A phenylalanine near the N terminus of SdhE, the FAD assembly factor from Neisseriaceae, is the landmark of this binding site. It sits on a loop beside helices that present both hydrophobic and charged side chains. The binder is a nanobody, numbered sequentially along its chain rather than by an antibody scheme. All structures and binding effects here are computed predictions, and none is an experimental finding.

Target sequence: MVTFDESAKRRIRFLTRRGLLELDILLGRFMETEFQHLSDEELVIFVEILDLPDQEFLALVNQKEQADRDDFKLILEKIRNA

Starting nanobody: EVQLLESGGGEVQPGGSLRLSCAASGFTISSSTMSWYRQAPGKQREWVSVIASHGIAGYAESVKGRFTISRDNAKNTLYLQMSSLRAEDTAVYYCAKARSGRFSLSEEAYPYWGQGTLVTVKP

Predicted starting complex, target first:
Amino acid sequence: MVTFDESAKRRIRFLTRRGLLELDILLGRFMETEFQHLSDEELVIFVEILDLPDQEFLALVNQKEQADRDDFKLILEKIRNA
Amino acid sequence: EVQLLESGGGEVQPGGSLRLSCAASGFTISSSTMSWYRQAPGKQREWVSVIASHGIAGYAESVKGRFTISRDNAKNTLYLQMSSLRAEDTAVYYCAKARSGRFSLSEEAYPYWGQGTLVTVKP
């Protein structure tokens, strides 16, 4: 099982700043309310989602497209409802 | 051609420190996901640490707080700083390059491996 230290968590927070207003609002709220409660396993999935291009990320969070992976779907739901 | 060359292993007393190096050639280390693995005698190879291309690092629970992964992009070199070493850290340490720069913990994502460097923590 992987663990993330505080330096890694700061870098994750940096990566949530996308430069797209809708994503930045959603991720800002998610970081404030849900991020501290994520397990290490959920953090791995979140990091993988942050690797997505902005337009794909936005389409998934707005349900214009469906994620292939069930674990992505669960984390995207948390981001959407934050 | 991708090549990985580990160095820095040796004998150390319990509580000691070592810094392992992995000199990389044939690719740019900063655009890659890199991991350290280790294999103790008679045991399966186990993952130790990862650093993805975007700089996020992760650690196995057994080494948390004692080991630090880093890289020097100018020297194209990956490091593992080990401290508070224990007998159970005795192993051959391998650096590995993932196929992509994405964060990955699966050994299958790592087709490129060095030959390893031995770390022995004396009892």

At the outset, the nanobody's CDR2 loop lies against the target's N-terminal stretch and reaches its helical residues Arg11, Ile12 and Leu15. CDR3 meets target Val44, Val47 and Asp51, and both loops touch the landmark, Phe4. Framework residues add contacts with target Val2 and Thr3. Each variant is made from the best design so far, the incumbent, and judged against it.

The first variant puts alanine in place of Gly58, a CDR2 residue that only grazes target Val2 and Thr3. Predicted affinity is higher, and this design becomes the incumbent. Ala58 rests against target Phe4, while framework Glu61 gains a contact with target Met1. The added methyl group probably fills a small gap, and it may also steady the backbone.

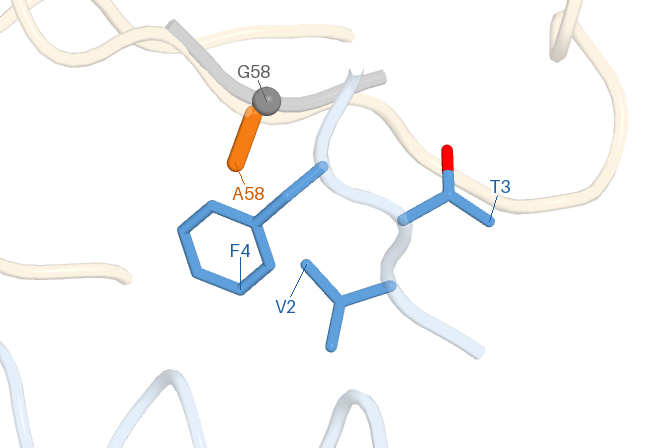
Alanine (orange) in place of Gly58 (gray), with target Val2, Thr3 and Phe4 in blue. Throughout, dashed lines are the polar contacts of just the one model drawn; some don't hold up in repeat predictions, and the text doesn't count them.

In CDR3, lysine goes in place of Arg102, which lies against target Asp51. The replacement raises predicted affinity and is carried forward. Lys102 touches the same aspartate and keeps the positive charge, so the contacts do not explain the gain.

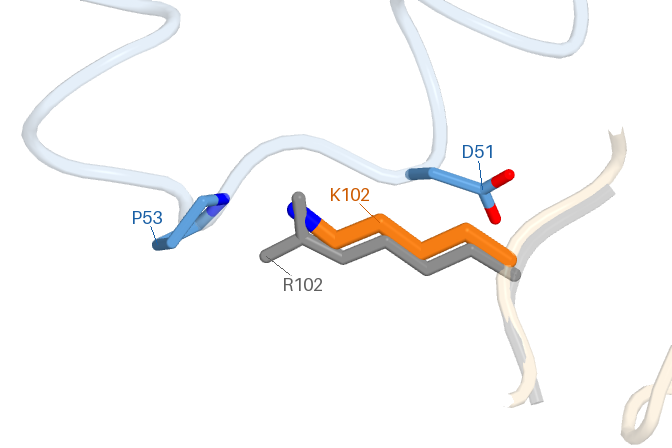
Lysine in place of Arg102, beside target Asp51 and Pro53.

Next comes methionine in place of Ile56, a CDR2 residue nestled among target Phe4, Arg11, Ile12, Leu15 and Val47. Predicted affinity is far lower, and isoleucine stays. The variant has no reliable modelled pose from which to read contacts. Methionine is also hydrophobic, so its longer, unbranched shape is the likely problem.

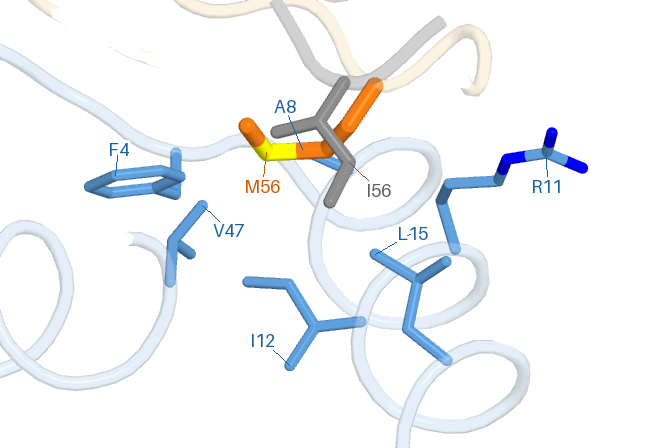
Methionine in place of Ile56, among target Phe4, Arg11, Ile12, Leu15 and Val47.

Asparagine is tried in place of Phe103. This CDR3 residue presses its ring against target Phe4, Val44 and Val47, and in the incumbent it also makes a backbone hydrogen bond to target Asp51. Predicted affinity falls steeply, so the variant is dropped. No dependable binding arrangement emerges, plausibly because a small polar amide cannot cover this hydrophobic patch.

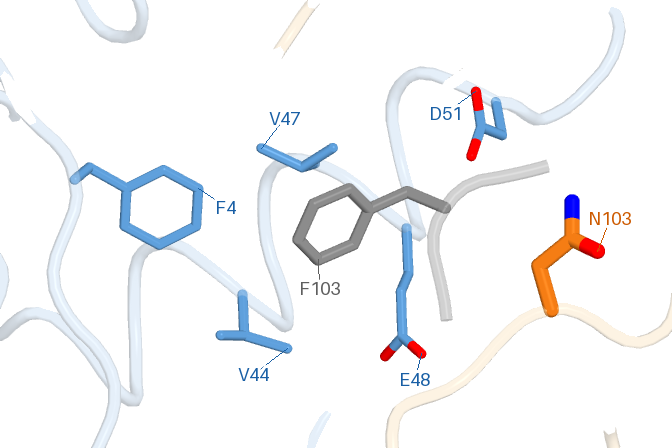
Asparagine in place of Phe103, overlaid on the incumbent's pose near target Phe4, Val44 and Val47.

Back in CDR2, valine in place of Ile56 alters the side chain that touches target Phe4, Arg11, Ile12, Leu15 and Val47. Predicted affinity is far higher, making this the new incumbent. Val56 gives up Leu15 but keeps the other partners. Valine retains isoleucine's branch next to the backbone with one carbon fewer, which may let it settle into a tight pocket with less strain. Touching more residues evidently need not mean a better fit.

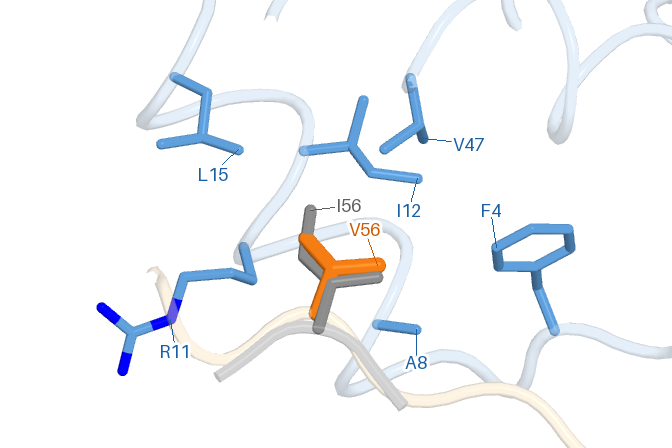
Valine in place of Ile56, among target Phe4, Arg11, Ile12, Leu15 and Val47.

Arginine in place of Ser106 changes a CDR3 position with no consistent target contact. Predicted affinity is about the same, and serine is retained. The arginine comes near target Arg69, another positive charge. Any repulsion seems to cost little, perhaps because both side chains are flexible and screened by water.

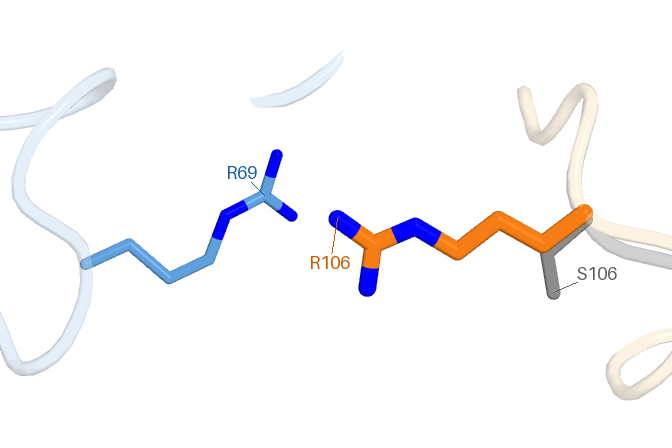
Arginine in place of Ser106, with target Arg69.

Another variant has methionine in place of Tyr59, a CDR2 residue joined to target Thr3 by backbone hydrogen bonding. With predicted affinity essentially unchanged, the incumbent stands. Met59 loses part of that bonding but preserves the link from backbone to backbone, which presumably does not need an aromatic side chain.

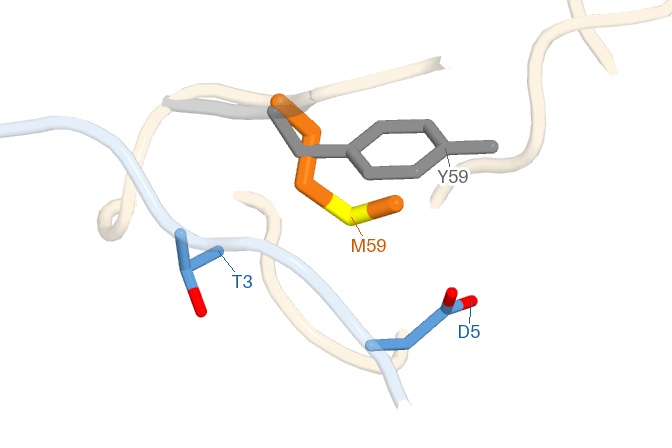
Methionine in place of Tyr59, near target Thr3 and Asp5.

Glutamine then goes in place of Val56, whose target neighbours are Phe4, Arg11, Ile12 and Val47. The result is a far lower predicted affinity, and valine remains. The nanobody can no longer be placed on the target with confidence. Glutamine is both longer and more polar, so it would probably crowd the pocket while burying an amide that prefers water.

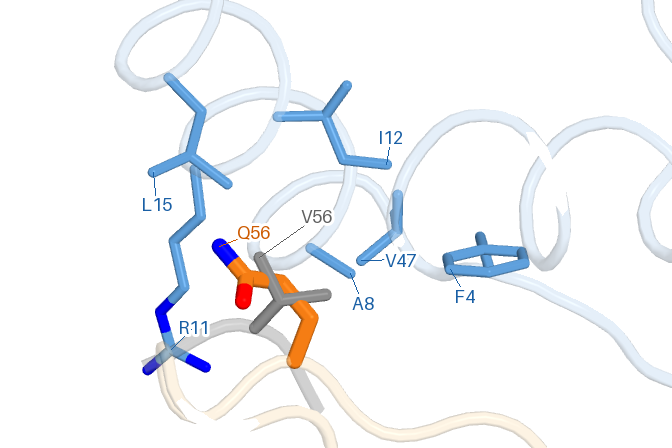
Glutamine in place of Val56, among target Phe4, Arg11, Ile12 and Val47.

Leucine in place of Tyr59 returns to the residue that hydrogen-bonds with target Thr3. Predicted affinity holds roughly level, and the replacement is not adopted. The bond between the two backbones survives, while framework Glu61 leaves target Thr3 and comes near the similarly charged target Asp40. Together with the methionine variant, this suggests that position 59 contributes mainly through its backbone.

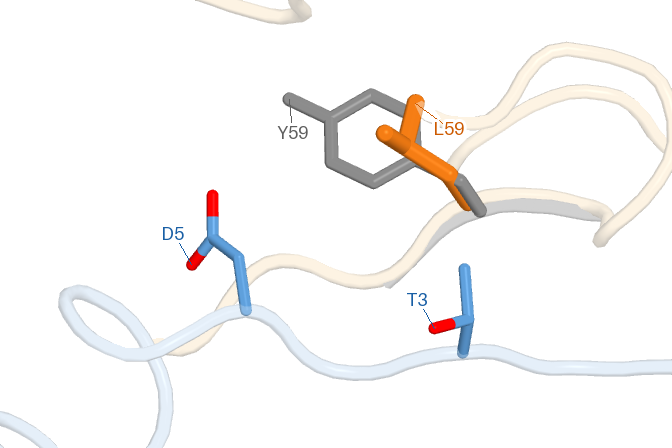
Leucine in place of Tyr59, near target Thr3 and Asp5.

With tryptophan in place of Phe103, a larger ring replaces the one contacting target Phe4, Val44 and Val47. Predicted affinity is much lower, so phenylalanine is kept. Trp103 still touches Phe4 and Val47 and holds the backbone hydrogen bond to target Asp51, but it trades Val44 for target Glu48. The bulkier ring apparently cannot sit in the same way and shifts toward a charged neighbour.

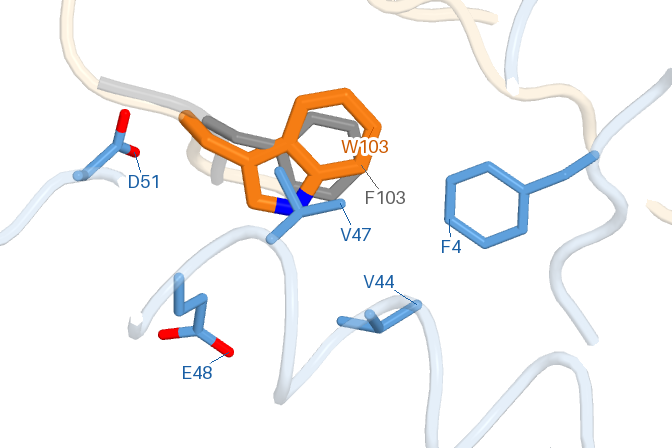
Tryptophan in place of Phe103, with target Phe4, Val44, Val47, Glu48 and Asp51.

The following variant carries arginine in place of Phe103, again at the contact with target Phe4, Val44 and Val47. Predicted affinity drops sharply, leaving the incumbent as it is. No trustworthy pose is found. Although target Glu48 and Asp51 offer negative charge nearby, a positive side chain seems a poor substitute for a ring on the hydrophobic patch itself.

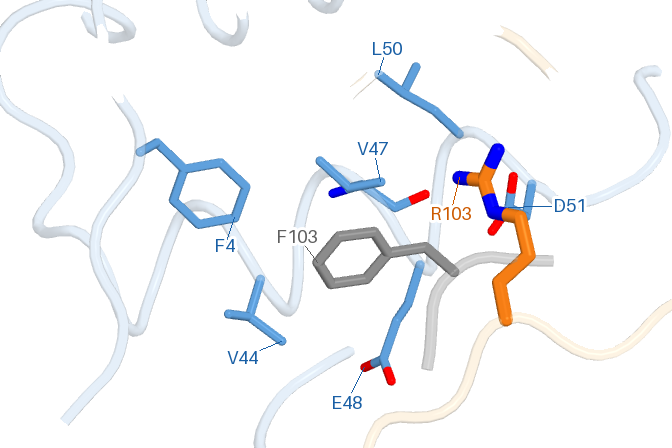
Arginine in place of Phe103, overlaid on the incumbent's pose near target Phe4, Val44, Val47, Glu48 and Asp51.

In CDR2, tyrosine goes in place of His54, which leans on target Leu15 and hydrogen-bonds to target Asp51. This variant has far lower predicted affinity and is set aside. Tyr54 keeps both interactions and adds packing against target Val47 and Asp51, and the nanobody's Gly55 gains a backbone hydrogen bond to target Arg11. However, target Thr3 loses a hydrogen bond with binder Tyr59 and its contact with binder Glu61. The larger ring may nudge the nanobody out of position, gaining local contacts at the expense of its hold on the N-terminal stretch.

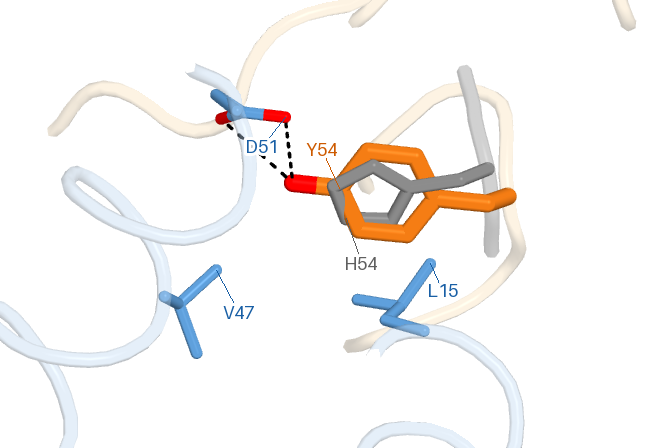
Tyrosine in place of His54, with target Leu15, Val47 and Asp51.

Histidine in place of Phe103 offers a different ring to the phenylalanine's target partners, Phe4, Val44 and Val47. Predicted affinity is far lower, and the incumbent stays. The modelled complex is too uncertain to assign contacts. Histidine is smaller and more polar, which suggests that aromatic character alone is not enough here.

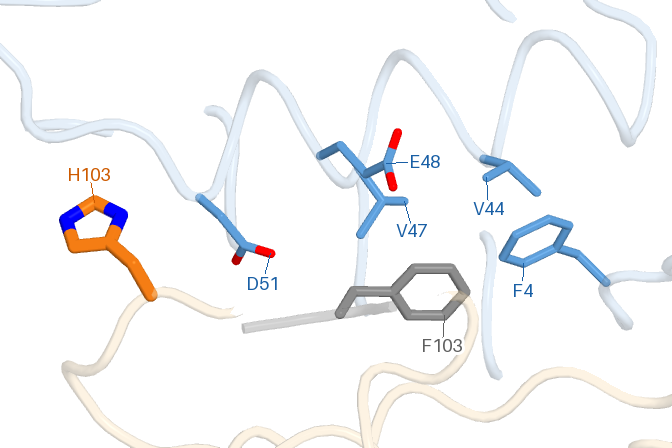
Histidine in place of Phe103, overlaid on the incumbent's pose near target Phe4, Val44 and Val47.

Arginine in place of Lys102 restores the starting residue at the contact with target Asp51. Predicted affinity is lower, so lysine is retained. Arginine touches the same aspartate, and again the contacts give no explanation. The result does agree with the earlier exchange, showing that the computed preference for lysine persists with Val56 in the nanobody.

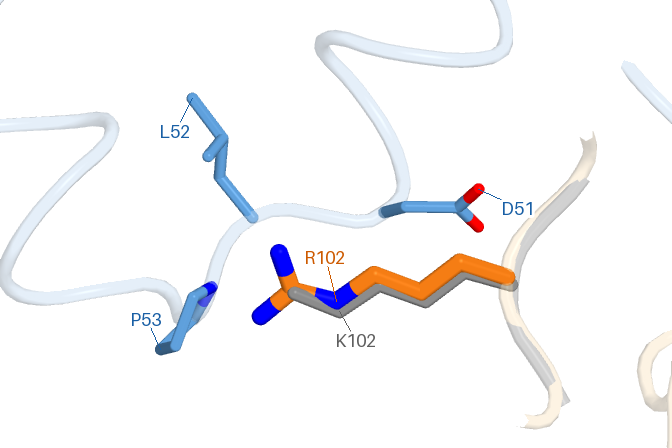
Arginine in place of Lys102, beside target Asp51, Leu52 and Pro53.

Tryptophan is tried in place of Val56, in the pocket lined by target Phe4, Arg11, Ile12 and Val47. A large fall in predicted affinity rules it out. No convincing pose results, most likely because the double ring is too big for a space where even isoleucine fares worse than valine.

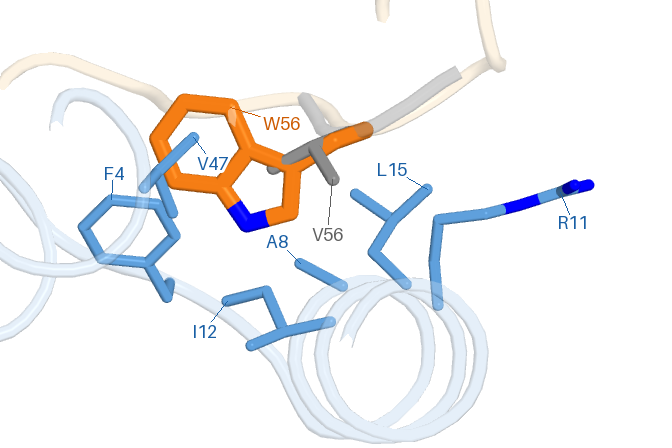
Tryptophan in place of Val56, overlaid on the incumbent's pose among target Phe4, Arg11, Ile12 and Val47.

Serine in place of Lys102 shortens the side chain lying against target Asp51. Predicted affinity comes out lower, and lysine stays. Ser102 still touches the aspartate but has no positive charge to complement it. That loss may matter, although charge cannot be the whole story, since arginine also trails lysine.

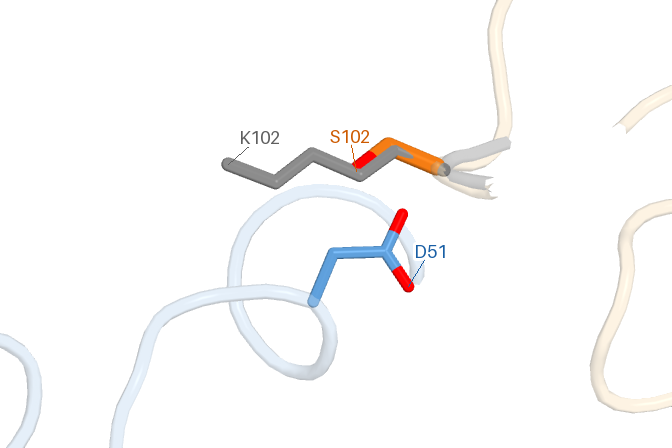
Serine in place of Lys102, beside target Asp51.

Tyrosine in place of Phe103 adds a hydroxyl to the ring that meets target Phe4, Val44 and Val47. Predicted affinity is much lower, and the variant is discarded. Tyr103 keeps Phe4, Val47 and the backbone hydrogen bond to target Asp51, but like tryptophan it loses Val44. There is probably little room for a polar group at the tip of the ring.

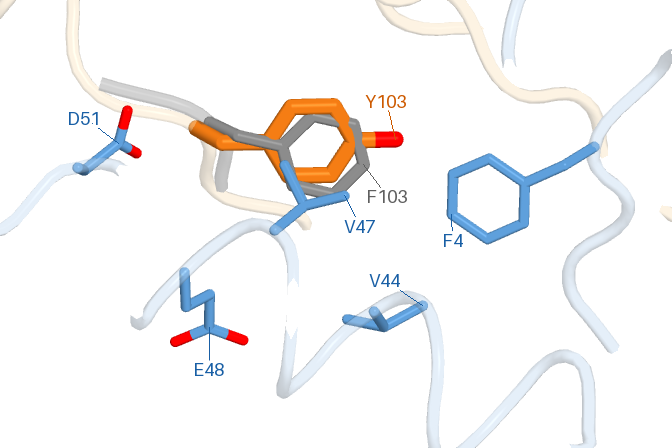
Tyrosine in place of Phe103, with target Phe4, Val44, Val47 and Asp51.

Alanine in place of Phe103 puts a methyl group where the ring touches target Phe4, Val44 and Val47. Predicted affinity is far below that of the incumbent, which is kept. The variant has no well-defined position on the target. Alanine is nonpolar but presumably too small to cover the patch, so size appears to count alongside hydrophobicity.

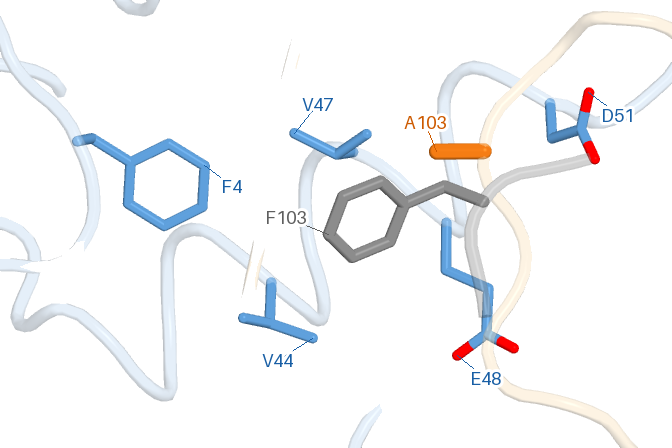
Alanine in place of Phe103, overlaid on the incumbent's pose near target Phe4, Val44 and Val47.

Glutamate in place of His54 changes the residue that touches target Leu15 and hydrogen-bonds to target Asp51. Predicted affinity is lower, and histidine remains. Glu54 keeps the Leu15 contact and makes a backbone hydrogen bond to target Arg11, but the bond to Asp51 is gone. Two negative charges now sit close together, a likely source of the penalty.

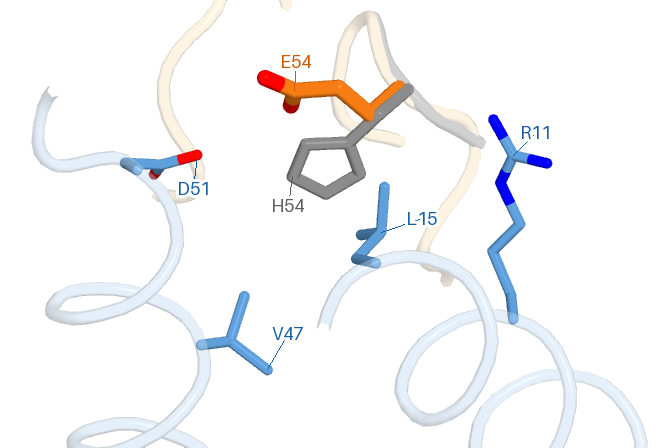
Glutamate in place of His54, with target Arg11, Leu15, Val47 and Asp51.

The best design overall has valine in place of Ile56, alanine in place of Gly58 and lysine in place of Arg102. Its predicted affinity is far higher than the starting nanobody's, and its interface is modelled with confidence.

Final nanobody: EVQLLESGGGEVQPGGSLRLSCAASGFTISSSTMSWYRQAPGKQREWVSVIASHGVAAYAESVKGRFTISRDNAKNTLYLQMSSLRAEDTAVYYCAKARSGKFSLSEEAYPYWGQGTLVTVKP

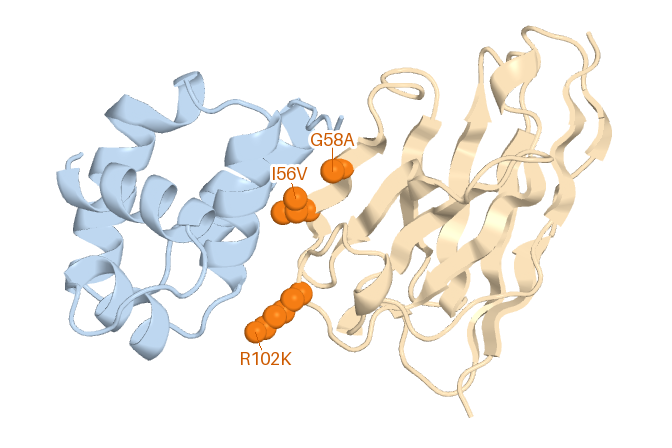
The final complex, with the target in pale blue, the nanobody in pale orange and the side chains that differ from the start as orange spheres.

The predictions favor a binder that surrounds target Phe4 with closely fitted hydrophobic side chains. At binder position 103 that means phenylalanine, which also spans target Val44 and Val47; every larger, smaller or more polar alternative tried fares far worse. Position 56 does best with compact, branched valine, and position 58 with alanine rather than glycine. Beside target Asp51, the preferred partners are a hydrogen-bonding histidine at 54 and a lysine at 102. Position 59 pairs its backbone with target Thr3 and tolerates methionine or leucine, and position 106 accepts arginine without benefit. The changes to avoid are long, bulky or polar side chains at 56, departures from phenylalanine at 103, and a negative charge or a larger ring at 54.